The target was a Phage-Barnase-EndoU-ColicinE5/D-RelE like nuclease 2 domain-containing protein from Candidatus Roizmanbacteria: MSHQTFKSRSDVPIRLTSERLAHILENHQEMMSYVFELEVIIRDPDYIIEGKQQERISLREYKNYYLVVIYKEDQNTKDGFIITAFKTTNIQYYSRKNILWKKI

The starting binder was a nanobody, numbered here sequentially along its chain: DVQLVESGGGSVQAGGSLRLSCAASGRSISDAIFAWFRQAPGKEREFVVAIYWPAGYTSYADSVKGRFTISVDNAKDTVYLQMNSLKPEDTAVYYCAARDFESPTGGVTKYWGLGTQVTVSS

A model of the two together, with the target as the first chain:
């Protein structure tokens, strides 16, 4: 099974399989334009906020939208995986979430 | 370890067609995202089109939709960009890019060609 890893800000390798990417693109085809930026979204986000069920949400902020990656990571096993990724203009929804980390 | 070699650029009259090729050498095309970007003088580099191989998902910039077509010839490890109904605003250096899912851990996973010039005269 083909996959790539992207280091999180916590230096944990976060896996993305080709099957997971295909699923993401099936539901969020706009991400085809941003697949070369996935590592930046995870490694150098503008925000990391708390998601449901211990998910982490990395966001890169642009003028009128966010690029979002939702992932899980485990510091003990040094393992993680991408759940989904998408572009959104719903700034208000994410501004109400608990911020785990913010770039200065 | 993988090199992208572009060809097919040149000059053409408005309304004409060109076909760009991007040959991957070093390893076979197997599980990757291939893309074309372009950069016109005085402008930022912009996304043109991408294809996820082998699944076949594509995404086109609105400015080229219906006029440009990306395709993959897996037997030749080559990605094509068929450009029809060319306009002067399509004038740019076109870059082939790949994000390779088969790279060894710690190896290079993104590759860029050196670009090929496309000039469309009015």
């Amino acid at each position: 099974m083909s996959h790539q890893t992207f280091k999180s800000r916590s230096d944990v390798p976060i896996r993305l399989t080709s099957e997971r990417l295909a699923h993401i693109l099936e539901n969020h085809q706009e991400m085809m334009s941003y697949v070369f930026e996935l590592e930046v979204i995870i490694r150098d986000p503008d925000y990391i906020i708390e998601g449901k069920q211990q998910e982490r949400i990395s966001l890169r902020e642009y003028k009128n939208y966010y690029l979002v990656v939702i992932y899980k990571e485990d510091q003990n096993t040094k393992d993680g995986f991408i759940i989904t990724a998408f572009k959104t203009t719903n700034i208000q929804y994410y501004s109400r979430k608990n911020i785990l980390w913010k770039k200065i | 370890d993988v090199q992208l070699v572009e060809s097919g650029g040149g000059s053409v009259q408005a309304g004409g067609s060109l076909r760009l090729s991007c040959a991957a050498s070093g390893r076979s095309i197997s599980d990757a995202i291939f893309a074309w970007f372009r950069q016109a003088p005085g402008k930022e580099r912009e996304f043109v089109v991408a294809i996820y191989w082998p699944a076949g998902y594509t995404s086109y910039a609105d400015s080229v939709k219906g006029r440009f077509t990306i395709s993959v010839d897996n037997a030749k490890d080559t990605v094509y960009l068929q450009m029809n109904s060319l306009k002067p605003e399509d004038t740019a250096v076109y870059y082939c890019a790949a994000r390779d899912f088969e790279s060894p851990t710690g190896g290079v996973t993104k590759y860029w060609g050196l670009g090929t010039q496309v000039t469309v005269s009015s």

The site lay mostly on target helices, where hydrophobic Leu21, Ala22, Leu25, Met32, Val35 and Phe36 sat among polar Ser18, Glu26, Ser33 and Glu39, with Gln4 on a nearby strand. All structures and binding outcomes below were computed, not measured. Each variant was made by editing the parent, the best binder up to that point.

What alanine 35 to serine and tyrosine 57 to arginine did together was reduce predicted binding. In the parent, Ala35 in CDR1 had rested against target Phe36, and Tyr57 in CDR2 against target Glu26. The variant could not be placed reliably, so no new contacts explained the loss.

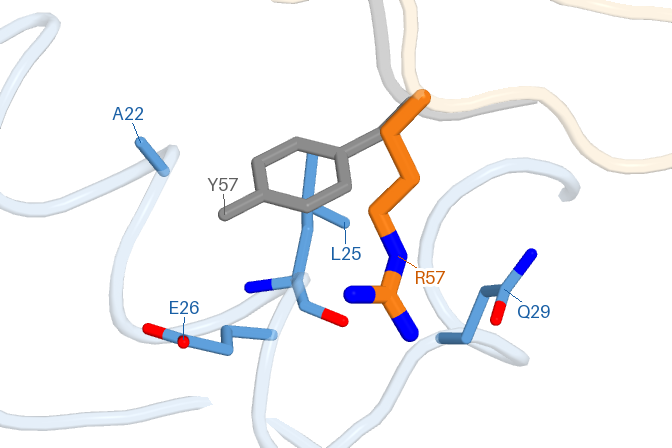
Tyrosine 57 to arginine, overlaid on the parent's pose, with the old side chain gray, the new one orange, and target Ala22, Leu25, Glu26 and Gln29 blue. The close-ups each come from a single predicted structure, whose polar contacts are dashed; the text counts only contacts that most of the models share.

As for isoleucine 51 to leucine, tyrosine 52 to glycine, aspartate 100 to serine and phenylalanine 101 to histidine, the binder ended up with worse predicted binding. Its placement was uncertain. Tyr52 had covered target Ala22, Leu25 and Met32, and Phe101 in CDR3 had met target Gln4 and Leu21, so replacing those rings plausibly cost hydrophobic contact.

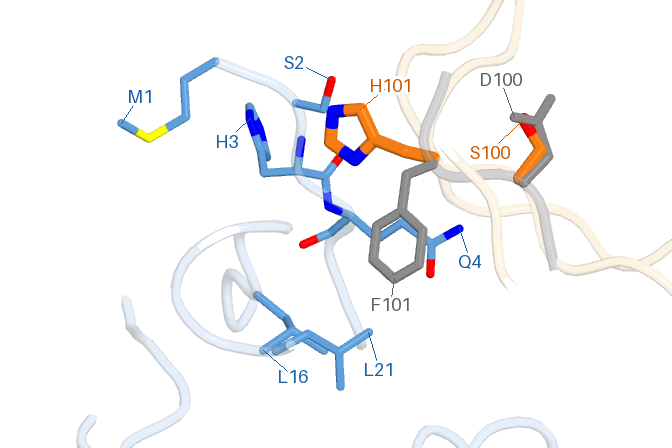
Phenylalanine 101 to histidine and aspartate 100 to serine, overlaid on the parent's pose near target Gln4 and Leu21.

The next variant combined tyrosine 52 to phenylalanine, tyrosine 57 to phenylalanine, proline 104 to threonine and glycine 106 to arginine. Predicted binding was greatly enhanced, and this became the parent. Phe52 gave up a hydrogen bond to the backbone of target Ser18 but lay against that residue and added target Leu21. Phe57 reached beyond target Glu26 to Ala22, Leu25 and Met32. Binder positions 104 and 106 made no lasting contact before or after, so the likelier explanation, though not isolated, was that rings without hydroxyls suited this greasy surface.

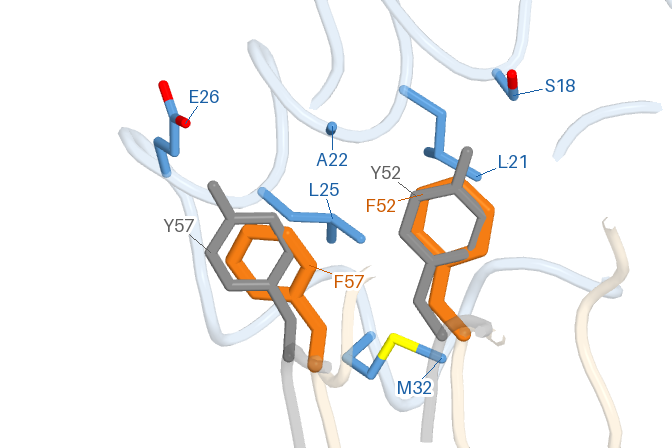
Tyrosines 52 and 57 to phenylalanine, with target Leu21, Ala22, Leu25 and Met32.

The model said serine 59 to lysine weakened the interface. Ser59 in CDR2 had touched target Met32 and hydrogen-bonded to target Ser33, whereas lysine kept only Met32, and binder Phe57 lost target Leu25. A short hydroxyl side chain apparently fitted better than a long charged one.

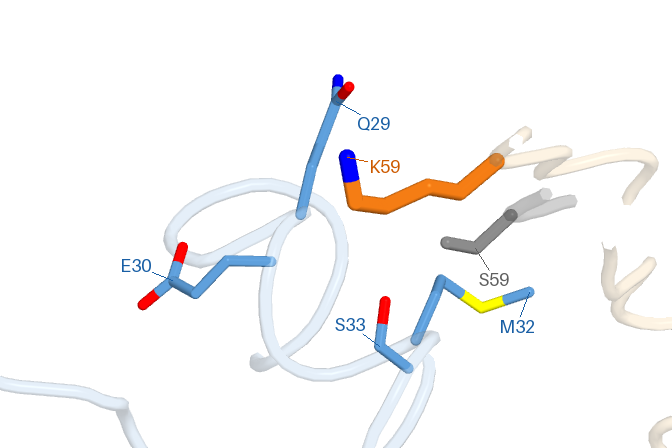
Serine 59 to lysine, with target Met32 and Ser33.

The predicted effect on affinity of arginine 99 to leucine, aspartate 100 to glycine, phenylalanine 101 to glutamine and threonine 109 to valine was severely detrimental. Phe101 had spanned target His3, Gln4, Thr17, Ser18 and Leu21, but glutamine held only Ser18. Leu99 lacked arginine's salt bridge to target Glu39, and the binder moved on the site. No single one of these CDR3 edits could be blamed.

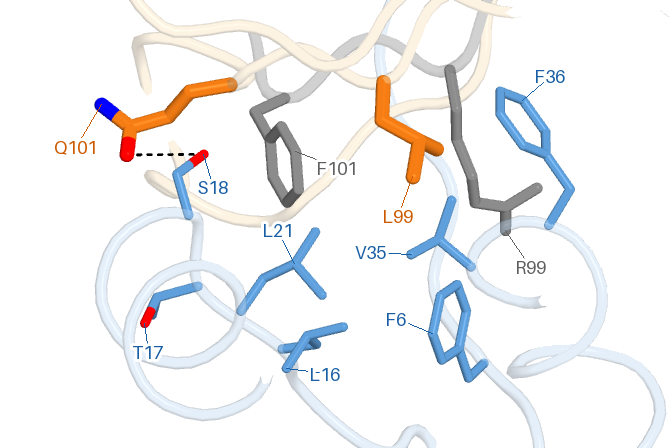
Phenylalanine 101 to glutamine and arginine 99 to leucine, with target Ser18, Leu21, Val35 and Phe36.

The outcome of arginine 99 to isoleucine was a gain in predicted binding, and the edit was carried forward. Isoleucine gave up target Phe6 and the Glu39 salt bridge while staying against Gln4 and Phe36. Binder Trp112 now reached target Phe36, and binder Thr109 hydrogen-bonded to target Gln4. A smaller, uncharged residue may have let its neighbours settle closer.

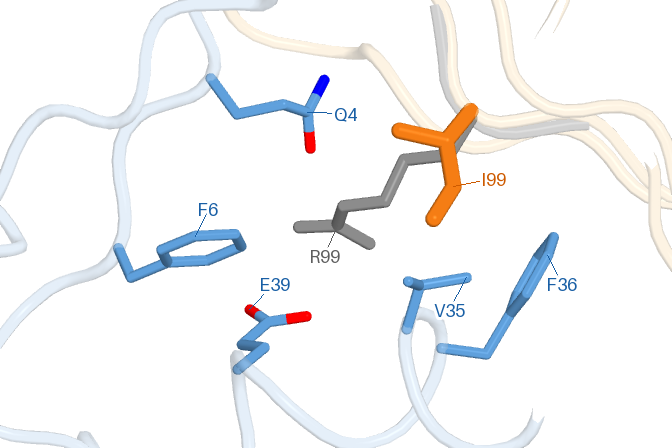
Arginine 99 to isoleucine, with target Gln4, Phe36 and Glu39.

What isoleucine 51 to tryptophan did, basically, was leave predicted binding as it was, so the parent stayed. Both residues only grazed target Met32, suggesting that the extra bulk had little to engage.

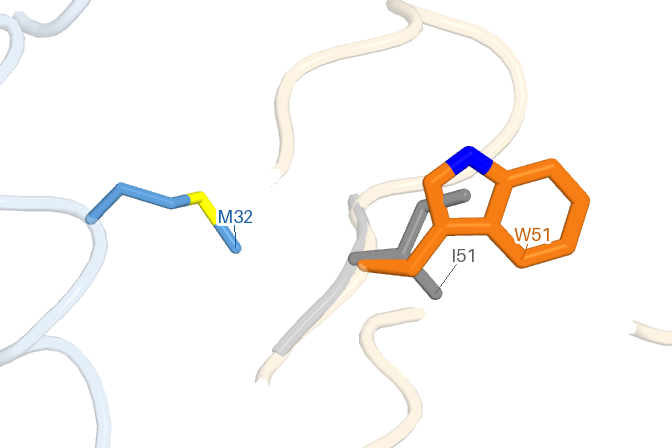
Isoleucine 51 to tryptophan, with target Met32.

As for isoleucine 33 to leucine, alanine 98 to valine, isoleucine 99 to glutamine and aspartate 100 to asparagine, the binder was predicted to bind far worse. Position 33 in CDR1 traded target Leu21 for Phe36. Gln99 gained a hydrogen bond to target Gln4, while the backbone at 100 lost one. Binder Ala35 also lost target Phe36, and binder Ser59 its bond to target Ser33, suggesting a broadly disturbed fit.

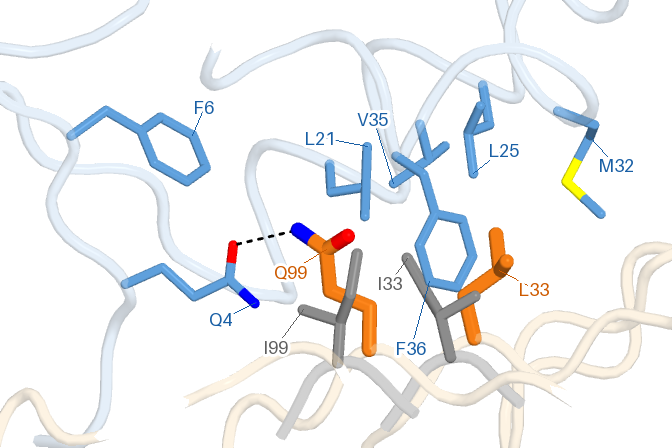
Isoleucine 33 to leucine and isoleucine 99 to glutamine, with target Gln4, Leu21 and Phe36.

Phenylalanine 52 to tyrosine, tryptophan 53 to proline, threonine 109 to serine and lysine 110 to arginine were examined together. Predicted binding was diminished. With its hydroxyl restored, residue 52 kept only target Met32, and new bonds from Arg110 to target Gln4 and Thr5 evidently did not compensate. Pro53, though away from the target, might also have reshaped CDR2.

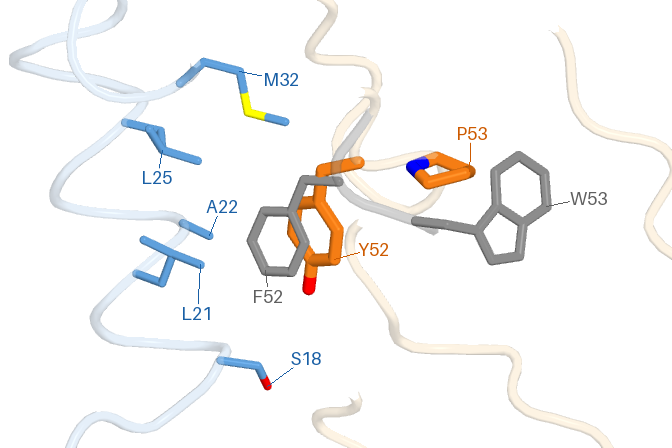
Phenylalanine 52 to tyrosine and tryptophan 53 to proline, with target Leu21, Leu25 and Met32.

In the model, alanine 35 to arginine, phenylalanine 52 to isoleucine, phenylalanine 101 to tyrosine and glutamate 102 to isoleucine weakened the interface greatly. No trustworthy bound arrangement emerged. Arginine may have crowded target Phe36 where alanine had fitted, but two central rings had changed as well.

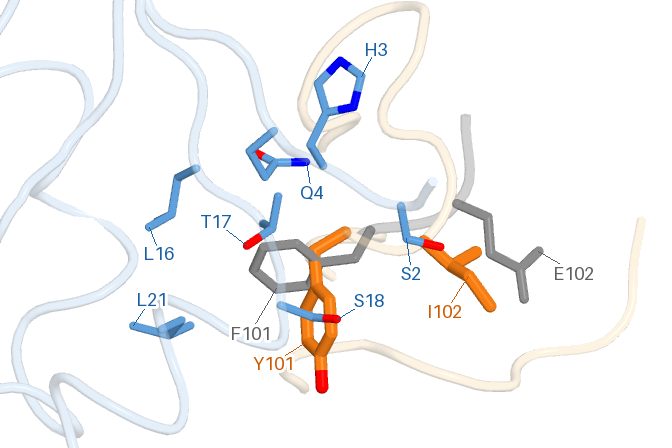
Phenylalanine 101 to tyrosine and glutamate 102 to isoleucine, overlaid on the parent's pose near target Ser2, Gln4 and Leu21.

The expected effect on affinity of isoleucine 33 to valine with glutamate 102 to serine was beneficial, and both edits entered the parent. The smaller Val33 released target Leu21 but kept Met32 and Val35, while residue 102 still only brushed target Ser2. Nearby, binder Ile99 gained target Val35, binder Phe101 gained target Leu16 while losing a backbone bond to His3, and the binder's Ser103 backbone bonded to target Ser2. Either edit could have helped CDR3 reseat.

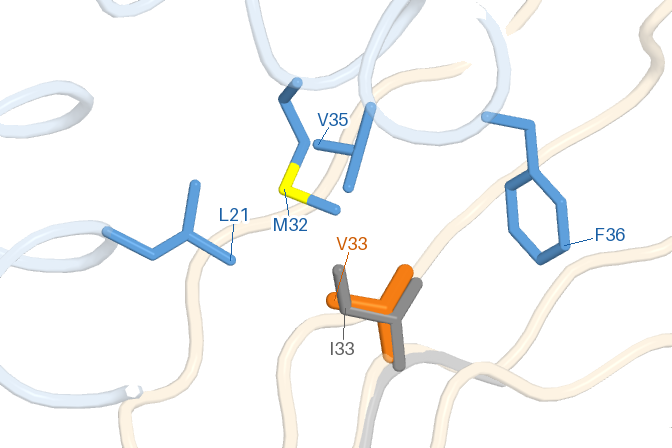
Isoleucine 33 to valine, with target Leu21, Met32 and Val35.

The outcome of phenylalanine 101 to valine was a large loss of predicted binding. Valine kept target Ser18 and Leu21 but lost Gln4, Leu16 and Thr17. The binder shifted, and its Val33 left target Met32 and Val35. This single edit suggested that the large ring anchored the whole arrangement.

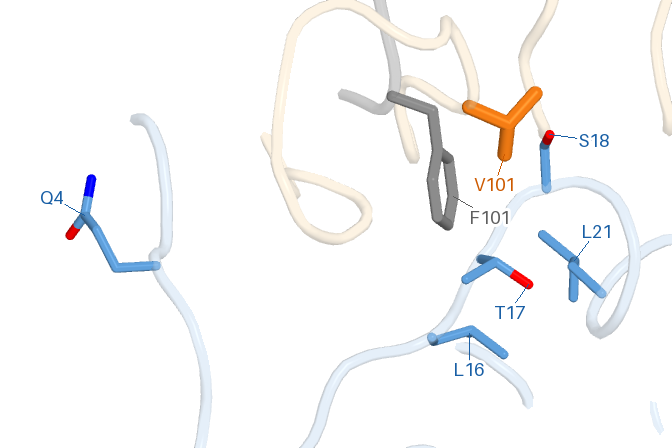
Phenylalanine 101 to valine, with target Gln4, Leu16, Ser18 and Leu21.

What threonine 109 to serine did was leave computed binding about level. A faint contact with target Gln4 became a backbone hydrogen bond, without evident benefit, and the edit was not kept.

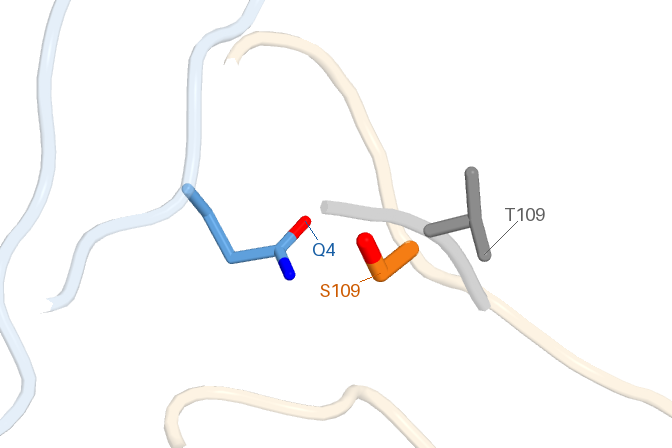
Threonine 109 to serine, with target Gln4.

As for valine 33 to isoleucine with phenylalanine 57 to leucine, modelled binding ended up far worse. Phe57 had covered target Ala22, Leu25, Glu26 and Met32, whereas leucine merely skimmed Leu25 and Met32. Position 33 traded target Met32 for Leu21. Because earlier parents had tolerated Ile33, the lost ring was the likelier main cause.

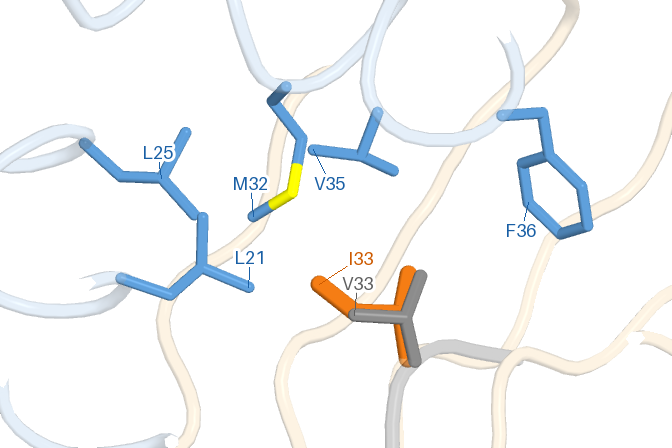
Valine 33 to isoleucine, with target Leu21, Met32 and Val35.

Isoleucine 51 to lysine was examined next. Predicted binding was essentially unaffected, and the parent stood. Like isoleucine and tryptophan, lysine hardly reached target Met32, consistent with a peripheral position.

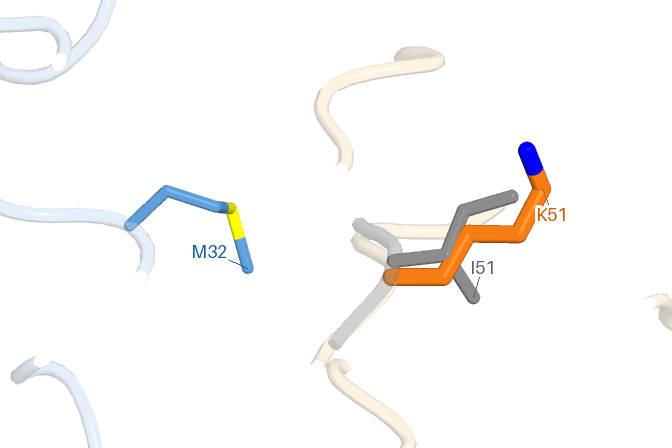
Isoleucine 51 to lysine, with target Met32.

The model said threonine 58 to isoleucine left the interface about as strong, and threonine was retained. Both residues made only glancing contact with target Met32, so the added hydrophobic surface probably went unused.

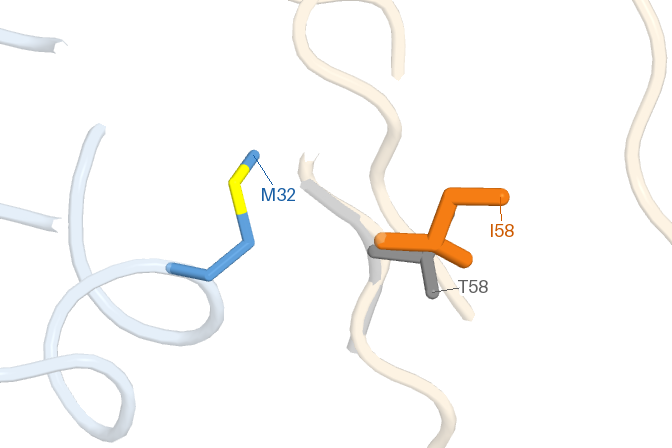
Threonine 58 to isoleucine, with target Met32.

From proline 54 to arginine with lysine 110 to serine, no real effect on affinity was expected, and neither was kept. Ser110 stayed against target Phe36 but lost the salt bridge to Glu39. Position 54, previously without stable contact, gained a salt bridge to target Glu19 and a hydrogen bond to target Ser18. These changes may have cancelled, or each may have mattered little.

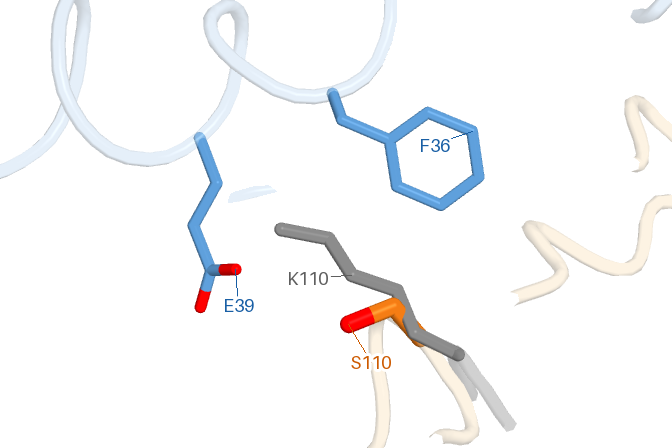
Lysine 110 to serine, with target Phe36 and Glu39.

The outcome of pairing threonine 58 to isoleucine with threonine 109 to serine was no real change in predicted binding, so the parent remained. As in the separate variants, Ile58 grazed target Met32 and the Ser109 backbone bonded to target Gln4.

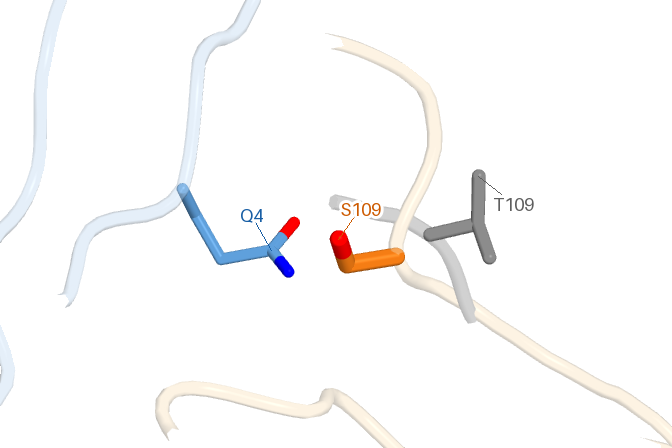
Threonine 109 to serine in the paired variant, with target Gln4.

What isoleucine 99 to glutamine did alone was leave predicted binding much as it was, and isoleucine stayed. Both residues lay against target Gln4, Val35 and Phe36. The earlier gain here therefore probably owed more to removing arginine than to adding hydrophobicity.

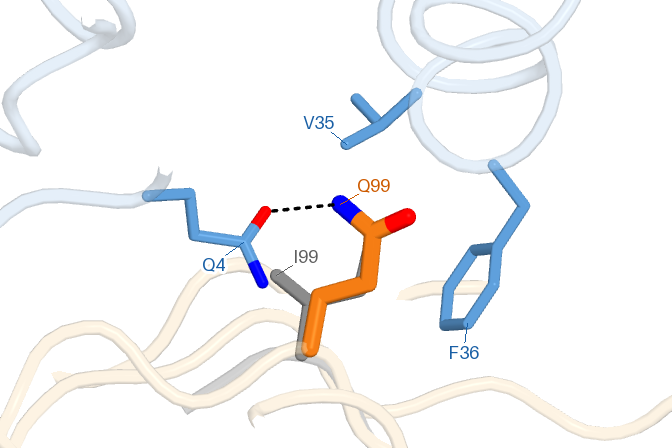
Isoleucine 99 to glutamine, with target Gln4, Val35 and Phe36.

The best design carried Val33, Phe52, Phe57, Ile99, Ser102, Thr104 and Arg106, had a confidently modelled interface, and was predicted to bind far better than the start: DVQLVESGGGSVQAGGSLRLSCAASGRSISDAVFAWFRQAPGKEREFVVAIFWPAGFTSYADSVKGRFTISVDNAKDTVYLQMNSLKPEDTAVYYCAAIDFSSTTRGVTKYWGLGTQVTVSS

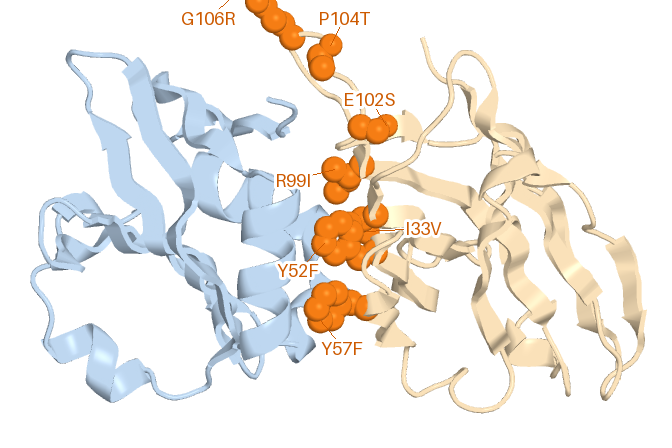
The final complex, with the target pale blue, the binder pale orange and side chains that differ from the start as orange spheres.

Overall, the predictions favored phenylalanines at binder positions 52 and 57, covering target Ala22, Leu25 and Met32, and another at 101, spanning target Gln4, Leu16 and Leu21. Around target Val35 and Phe36, they favored a binder with compact Val33 and Ala35 and a medium-sized, uncharged residue at 99, while serine at 59 suited target Ser33. The evidence was cleanest at 59, 99 and 101, which were edited alone. Positions 51, 58 and 109 tolerated their single edits without gain. The changes to avoid were long charged residues at 59 or 99, a small side chain at 101 and, judging from combined edits, bulk at 35 or replacing or hydroxylating any of the three rings.